The target is uS10, a protein of the small ribosomal subunit, here from a protostome animal. The site is an exposed β-strand near its C-terminus, together with the neighbouring helix and the loop that joins them.

Target sequence: MASISDKPEKPSEAQENKIRVKMTSQNVQSLEKVSSDLIEAAHKIGIAIKGPARLPTKTLRITTRKTPCGEGSKTWDHFQMRIHKRVLNMLCPANMIKEITHIYISPDVNVEVTML

The starting design is a 64-residue minibinder: DEFDFYDIFKDSRYSRVYRYRVDGKTIYVSYYYDREYNSIVFLILIKDKDGRITLIIKRFPLPQ

Modelled complex:
Amino acid sequence: MASISDKPEKPSEAQENKIRVKMTSQNVQSLEKVSSDLIEAAHKIGIAIKGPARLPTKTLRITTRKTPCGEGSKTWDHFQMRIHKRVLNMLCPANMIKEITHIYISPDVNVEVTML
Amino acid sequence: DEFDFYDIFKDSRYSRVYRYRVDGKTIYVSYYYDREYNSIVFLILIKDKDGRITLIIKRFPLPQ
């Protein structure tokens, strides 16, 4: 009879998993929204987050001619693409992984969760 | 063994889990249609040779 879930007589730190969440996007607003929602979900579960994520931004620069037709003066286009990255490290129980699948992740955002 | 990776796929949103083996890695793929946002959400779980698990989540909006 499994009427009650086995009481967790000893929830231990051995159930904690070291996870790393990497989030990247060209849209910084979407990235911040997803990061905020993830942090909020972690707080709902009661997970202690060790420091806020440190997030380097990658800048890609592409320099091209504006037009091959050559009409007018010769000019250059400088296209700059910024890829913002957020990394969050936490020690959490496995049920946090399930919560991550329920967070709305904008199409502009790529999320990668690694369990260490 | 405290985390069964199939538990994330037992959600009623996912209807089928595809399993692939590539270069010593096992890759599980599932998806569901999100009616609220008219999107397909992919869930990709990769288990490498060392037992390390990586989960990738990606949303693709569908045309109207």

The binder lays its fourth strand alongside the target's strand, with backbone hydrogen bonds to target V111, V113 and M115. Binder F3, D11, R13 and L43 meet the target helix between A94 and H102, while binder Y37, K58, R59 and P61 meet the loop around Y104 and P107.

All structures and binding outcomes here are computational estimates, and none has been measured. Every substitution is in the binder, and each design is built on and compared with the baseline, the best design so far, which is initially the starting one.

Would swapping the baseline for L43Q/L55E improve predicted binding? No, it is a large setback. In the baseline, binder L43 rests against target T101, and L55 pairs through its backbone with target V113. The variant cannot be placed reliably, so its contacts are unknown. Both leucines become polar, and putting a charge beside the largely nonpolar face of the site is a plausible cost.

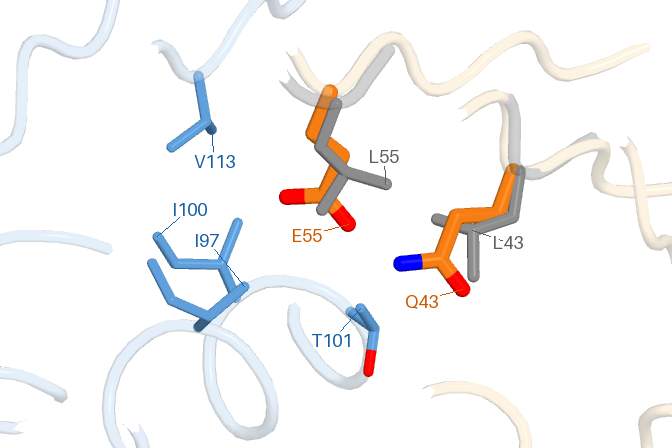
L55E and L43Q overlaid on the baseline pose near target I97, I100, T101 and V113, with old side chains gray, new ones orange and target residues blue. Each close-up shows one of several predicted models, with close polar atoms joined by dashes; the text follows the consensus of the predictions, so the two can differ.

Is E2T/L55V/I57W expected to enhance or reduce affinity? It is expected to reduce it sharply, and no dependable bound arrangement emerges. Binder E2 lies against target Q15 in the baseline, and L55 is part of the strand pairing. I57 both pairs with target V111 and fits against I100, T101 and I105. Tryptophan may be too bulky for that space, though the other substitutions could contribute.

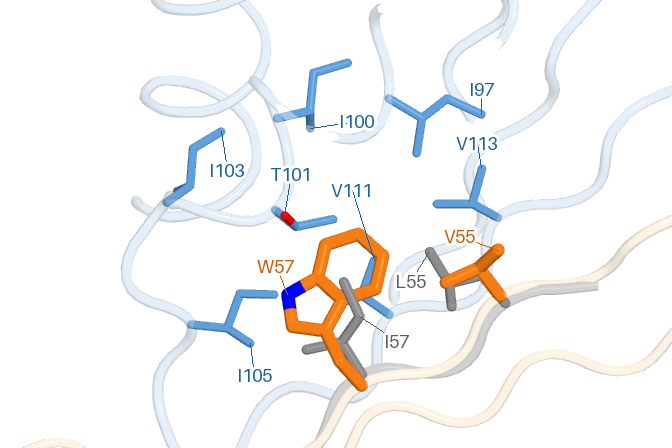
I57W and L55V beside target I97, I100, T101, I105, V111 and V113.

Does D7A/I56R/R59E weaken or strengthen modelled binding? It weakens it greatly, leaving the binder's position uncertain. Binder D7 and I56 only graze the target in the baseline, but R59 lies along target Y104 and P107 and hydrogen-bonds to the I105 backbone. Glutamate is shorter and cannot donate a hydrogen bond to a carbonyl as arginine can, which makes R59E a reasonable suspect.

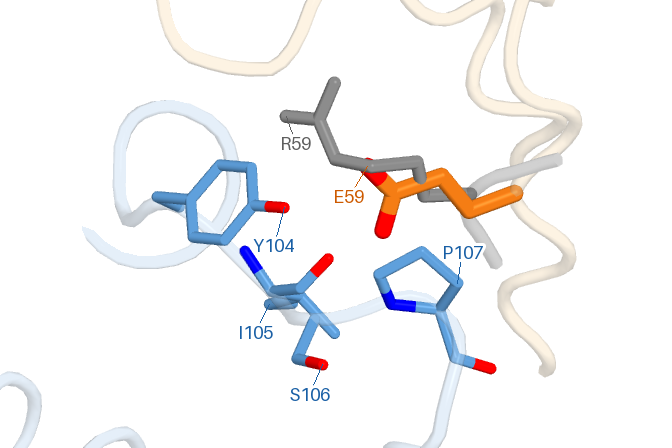
R59E overlaid on the baseline pose beside target Y104, I105, S106 and P107.

Determine whether predicted binding rises after E2K/D11V. No, it falls. Binder K2 only brushes target Q15, and V11 has no polar group to keep the aspartate's hydrogen bond to target H102. Nearby, binder R13 loses a hydrogen bond to target T101 and its contact with H102. Binder I8 settles against target I97, but this apparently does not make up for the loosened polar cluster.

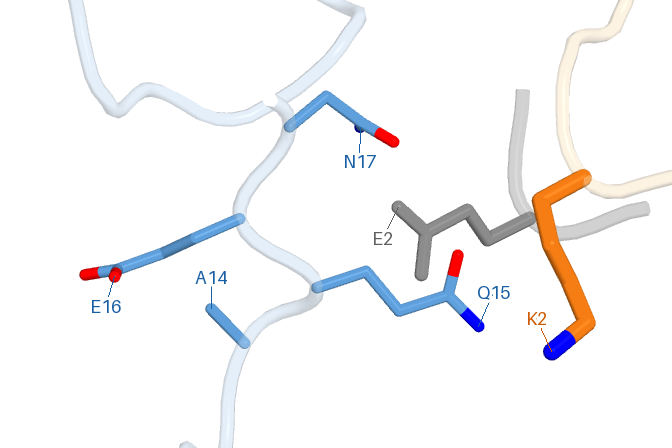
E2K near target A14, Q15, E16 and N17.

Does R13S/I53N/R59I lose or gain predicted affinity relative to the baseline? It loses a great deal, and the model finds no convincing complex. Binder R13 normally hydrogen-bonds to target T101 and leans on H102, I53 sits against M115, and R59 holds the target loop. Serine lacks arginine's reach, asparagine is a poor partner for methionine, and isoleucine has no side-chain donor. Any or all of these could matter.

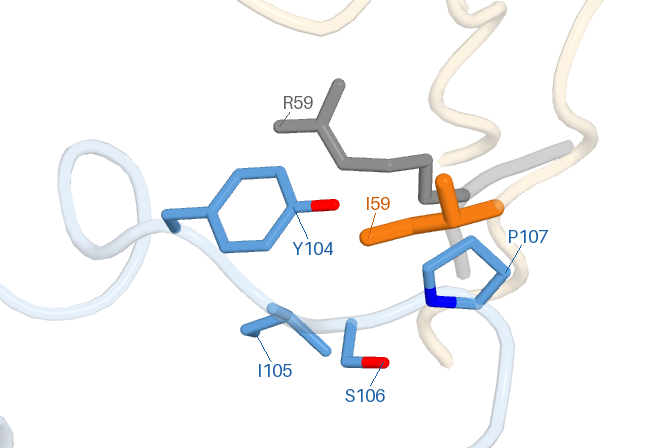
R59I overlaid on the baseline pose beside target Y104, I105, S106 and P107.

Would replacing the baseline with F3I/R13Y improve modelled binding? No, it is a major setback. Binder F3 spans target A94, I97 and M115, whereas the smaller I3 reaches only A94. Y13 makes no lasting contact in place of the arginine's hydrogen bonds. Binder D11 also lets go of target H102, and I57 of I100, while F9 picks up target K98. The likely reading is that both ends of the target helix are held less well.

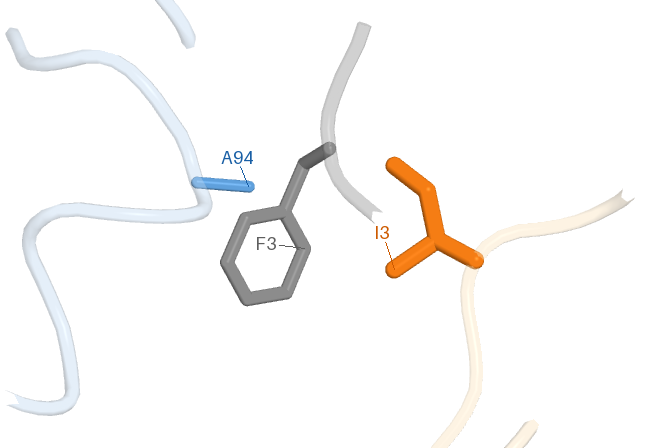
F3I beside target A94, with the old binder superimposed on the new pose.

Is E2H/F3G/R13Y expected to enhance or reduce affinity? A steep reduction is expected, with no trustworthy placement of the binder. Glycine removes the ring that covers target A94, I97 and M115, tyrosine again displaces the arginine at target T101, and histidine replaces the glutamate beside Q15. The result agrees with the previous design but still does not separate binder position 3 from position 13.

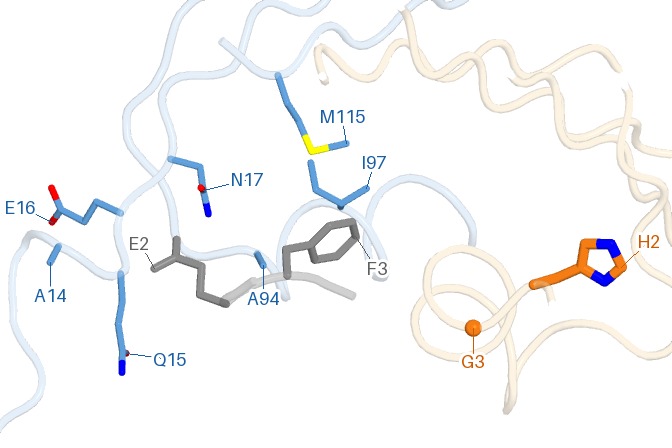
F3G and E2H overlaid on the baseline pose near target Q15, A94, I97 and M115.

Does E2D/I8T/R52A weaken or strengthen predicted binding? It weakens it. The shorter binder D2 no longer stays against target Q15. T8 retains a glancing touch on target K98 but not the isoleucine's touch on I97, and A52 gives up the arginine's contact with T114, merely skimming M115. Each substitution shrinks a side chain at the rim, so small losses may be adding up.

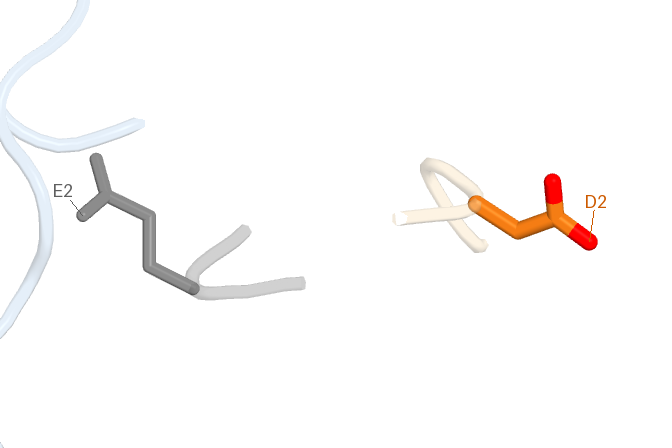
E2D with the old binder superimposed on the new pose, and no target residue near enough to draw.

Determine whether modelled binding rises after I8F/R13H/L55A. No, it drops. Binder F8 does make fuller contact with target I97 and K98, including a backbone hydrogen bond to K98, and A55 keeps the pairing with V113, which needs only backbone atoms. However, H13 loses the bonds to target T101 and hardly reaches H102, and binder D11 loses its H102 bond too. These losses, perhaps with the missing leucine bulk, seem to outweigh the gain.

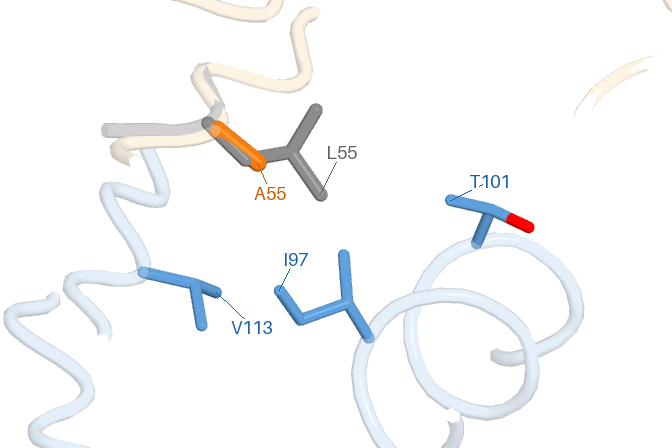
L55A near target I97, T101 and V113.

Relative to the baseline, is D11N/R13L predicted to lose or gain affinity? It is predicted to lose heavily. Binder N11 is about the size of aspartate but uncharged, and only grazes target H102. L13 has no side-chain donor for T101 and makes no consistent contact, although binder I8 moves against target I97. Because both substitutions lie in one loop, this is the most direct evidence that its polar contacts matter.

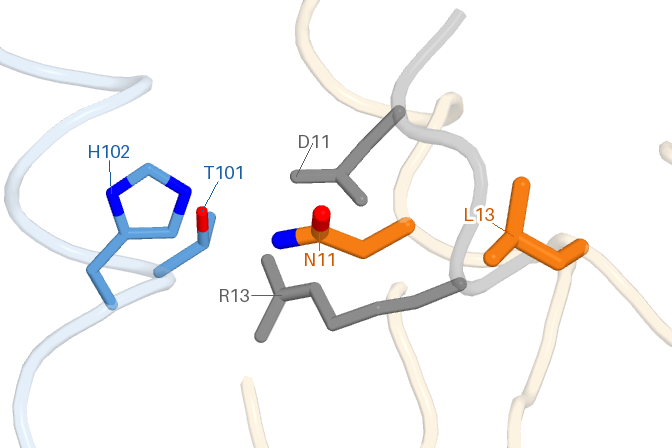
R13L and D11N beside target T101 and H102.

Would trading the baseline for E2F/I8Y/D11Q improve predicted binding? No, it is a severe setback, and the complex is too uncertain to read. Large rings replace binder E2, by target Q15, and I8, by I97 and K98, while a neutral amide replaces the carboxylate bonded to H102. Crowding or the lost charge could be responsible. Since F8 is accommodated in an earlier design, a ring at position 8 need not be the cause.

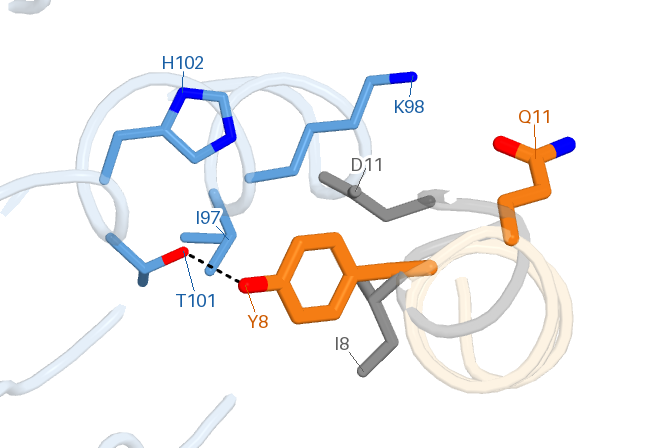
I8Y and D11Q near target I97, K98, T101 and H102.

Is I8V/L43K/I53F expected to enhance or reduce affinity? It is expected to reduce it greatly, again without a reliable bound structure. Valine trims a marginal contact, lysine puts a charge where binder L43 meets target T101, and phenylalanine enlarges the side chain against target M115. This design and the one carrying L43Q both suggest that position 43 prefers a nonpolar residue, though neither tests it alone.

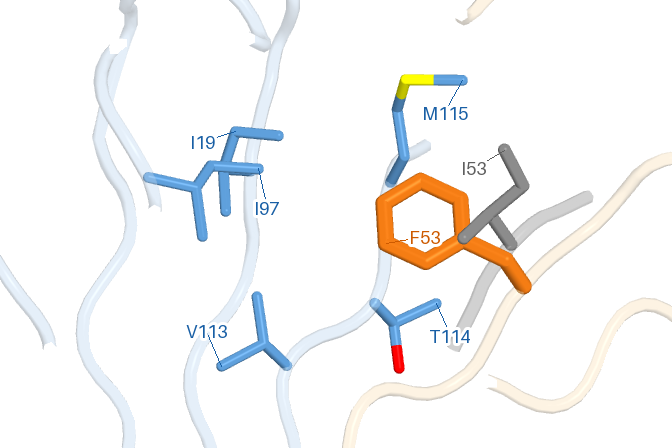
I53F near target I19, I97, V113, T114 and M115.

Does D11E/I53P/I56F weaken or strengthen modelled binding? It strengthens it, and this design becomes the baseline. Binder E11 keeps the charge and the hydrogen bond to target H102, and its longer chain now also lies against that histidine. F56 rests on target E112, which isoleucine only brushed. P53 has no backbone NH, and the backbone bond to target M115 disappears, but its ring stays in contact with the methionine.

Elsewhere, binder F5 gains contact with target V113, I8 with I97, and R13 adds a hydrogen bond to H102, while R52 leaves target T114 and I57 leaves I100. The gains appear to outweigh the losses, but no single substitution can take the credit.

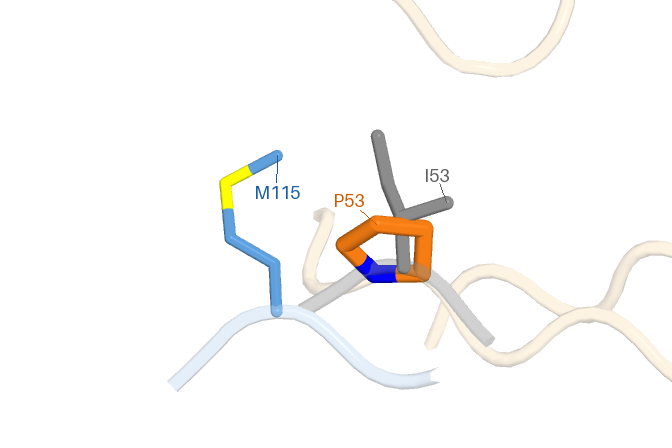
I53P beside target M115.

Determine whether predicted binding rises after L55S/F56R on this baseline. No, it falls a long way, and no credible pose remains. Serine could in principle keep the backbone pairing with target V113, but it strips nonpolar bulk from the binder's strand. Arginine removes the ring lying on target E112. A salt bridge to that glutamate might look attractive, yet both designs with R56 fare badly, each alongside other substitutions.

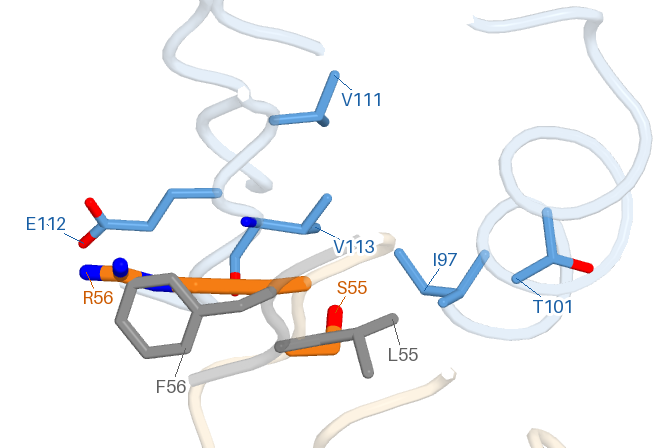
L55S and F56R overlaid on the baseline pose near target I97, T101, V111, E112 and V113.

Does D1G/F42L lose or gain predicted affinity against the baseline? It gains, and both substitutions are carried into a new baseline. Binder G1 lightly touches target Q15, where D1 has no stable contact, and position 42 makes no steady contact as either phenylalanine or leucine. These contacts do not explain the gain, which may come indirectly through the binder's own fold.

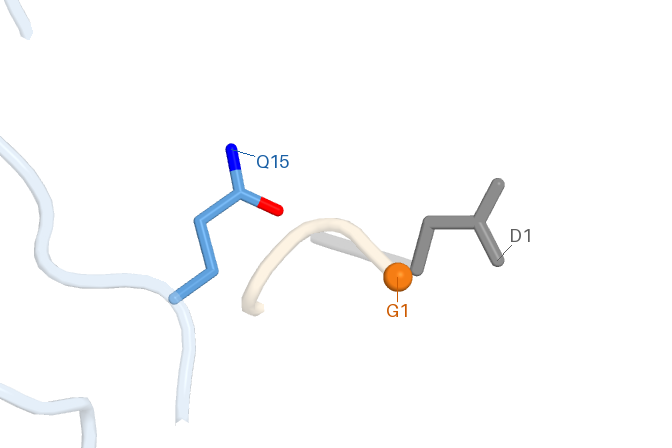
D1G beside target Q15.

Would swapping the baseline for F56I/I57S improve predicted binding? No, it is a large setback, with the binding arrangement unresolved. F56I takes the ring off target E112, and I57S removes the nonpolar side chain against T101 and I105. The starting design docks with isoleucine at 56, so suspicion falls mainly on the serine. Together with I57W, this suggests that binder position 57 needs a hydrophobic side chain of moderate size.

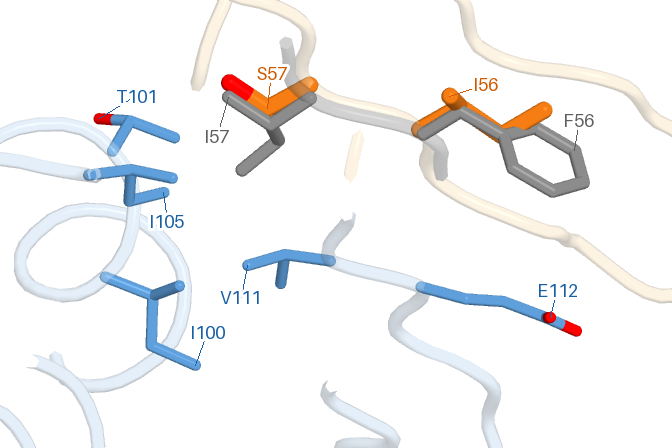
I57S and F56I overlaid on the baseline pose near target I100, T101, I105, V111 and E112.

The best design overall carries D1G/D11E/F42L/I53P/I56F. Its interface is modelled with confidence, and it is predicted to bind far better than the starting design.

Final sequence: GEFDFYDIFKESRYSRVYRYRVDGKTIYVSYYYDREYNSIVLLILIKDKDGRPTLFIKRFPLPQ

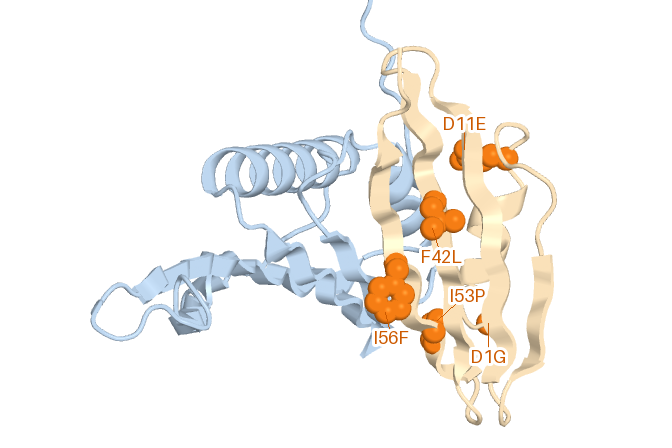
The whole final complex, with the target pale blue, the binder pale orange and the side chains that differ from the start shown as orange spheres.

Against this target, the predictions favor a binder strand that pairs with target V111 and V113 through positions 57 and 55, with isoleucine and leucine there. Phenylalanine at 56 covers target E112, and proline at 53 can sit against M115 without a backbone bond. They also favor nonpolar cover for the helix and adjoining strand: binder F3 on target A94 and I97, F5 on I19, I97, V113 and M115, I8 on I97 and T101, and L43 on T101.

The favored polar contacts are an acidic residue at binder position 11, glutamate in the best design, and arginine at 13, together holding target H102 and T101. At the target loop, binder R59 bonds to the I105 backbone and K58 to N110 and the P107 backbone, with Y37 and P61 resting on Y104 and P107.

Since every design changes several residues at once, the warnings for individual positions are inferences. The predictions disfavor replacing R13 or R59, removing the charge at 11, shrinking F3, putting polar residues at 43 or 55, placing arginine at 56, and making 57 either very bulky or small and polar.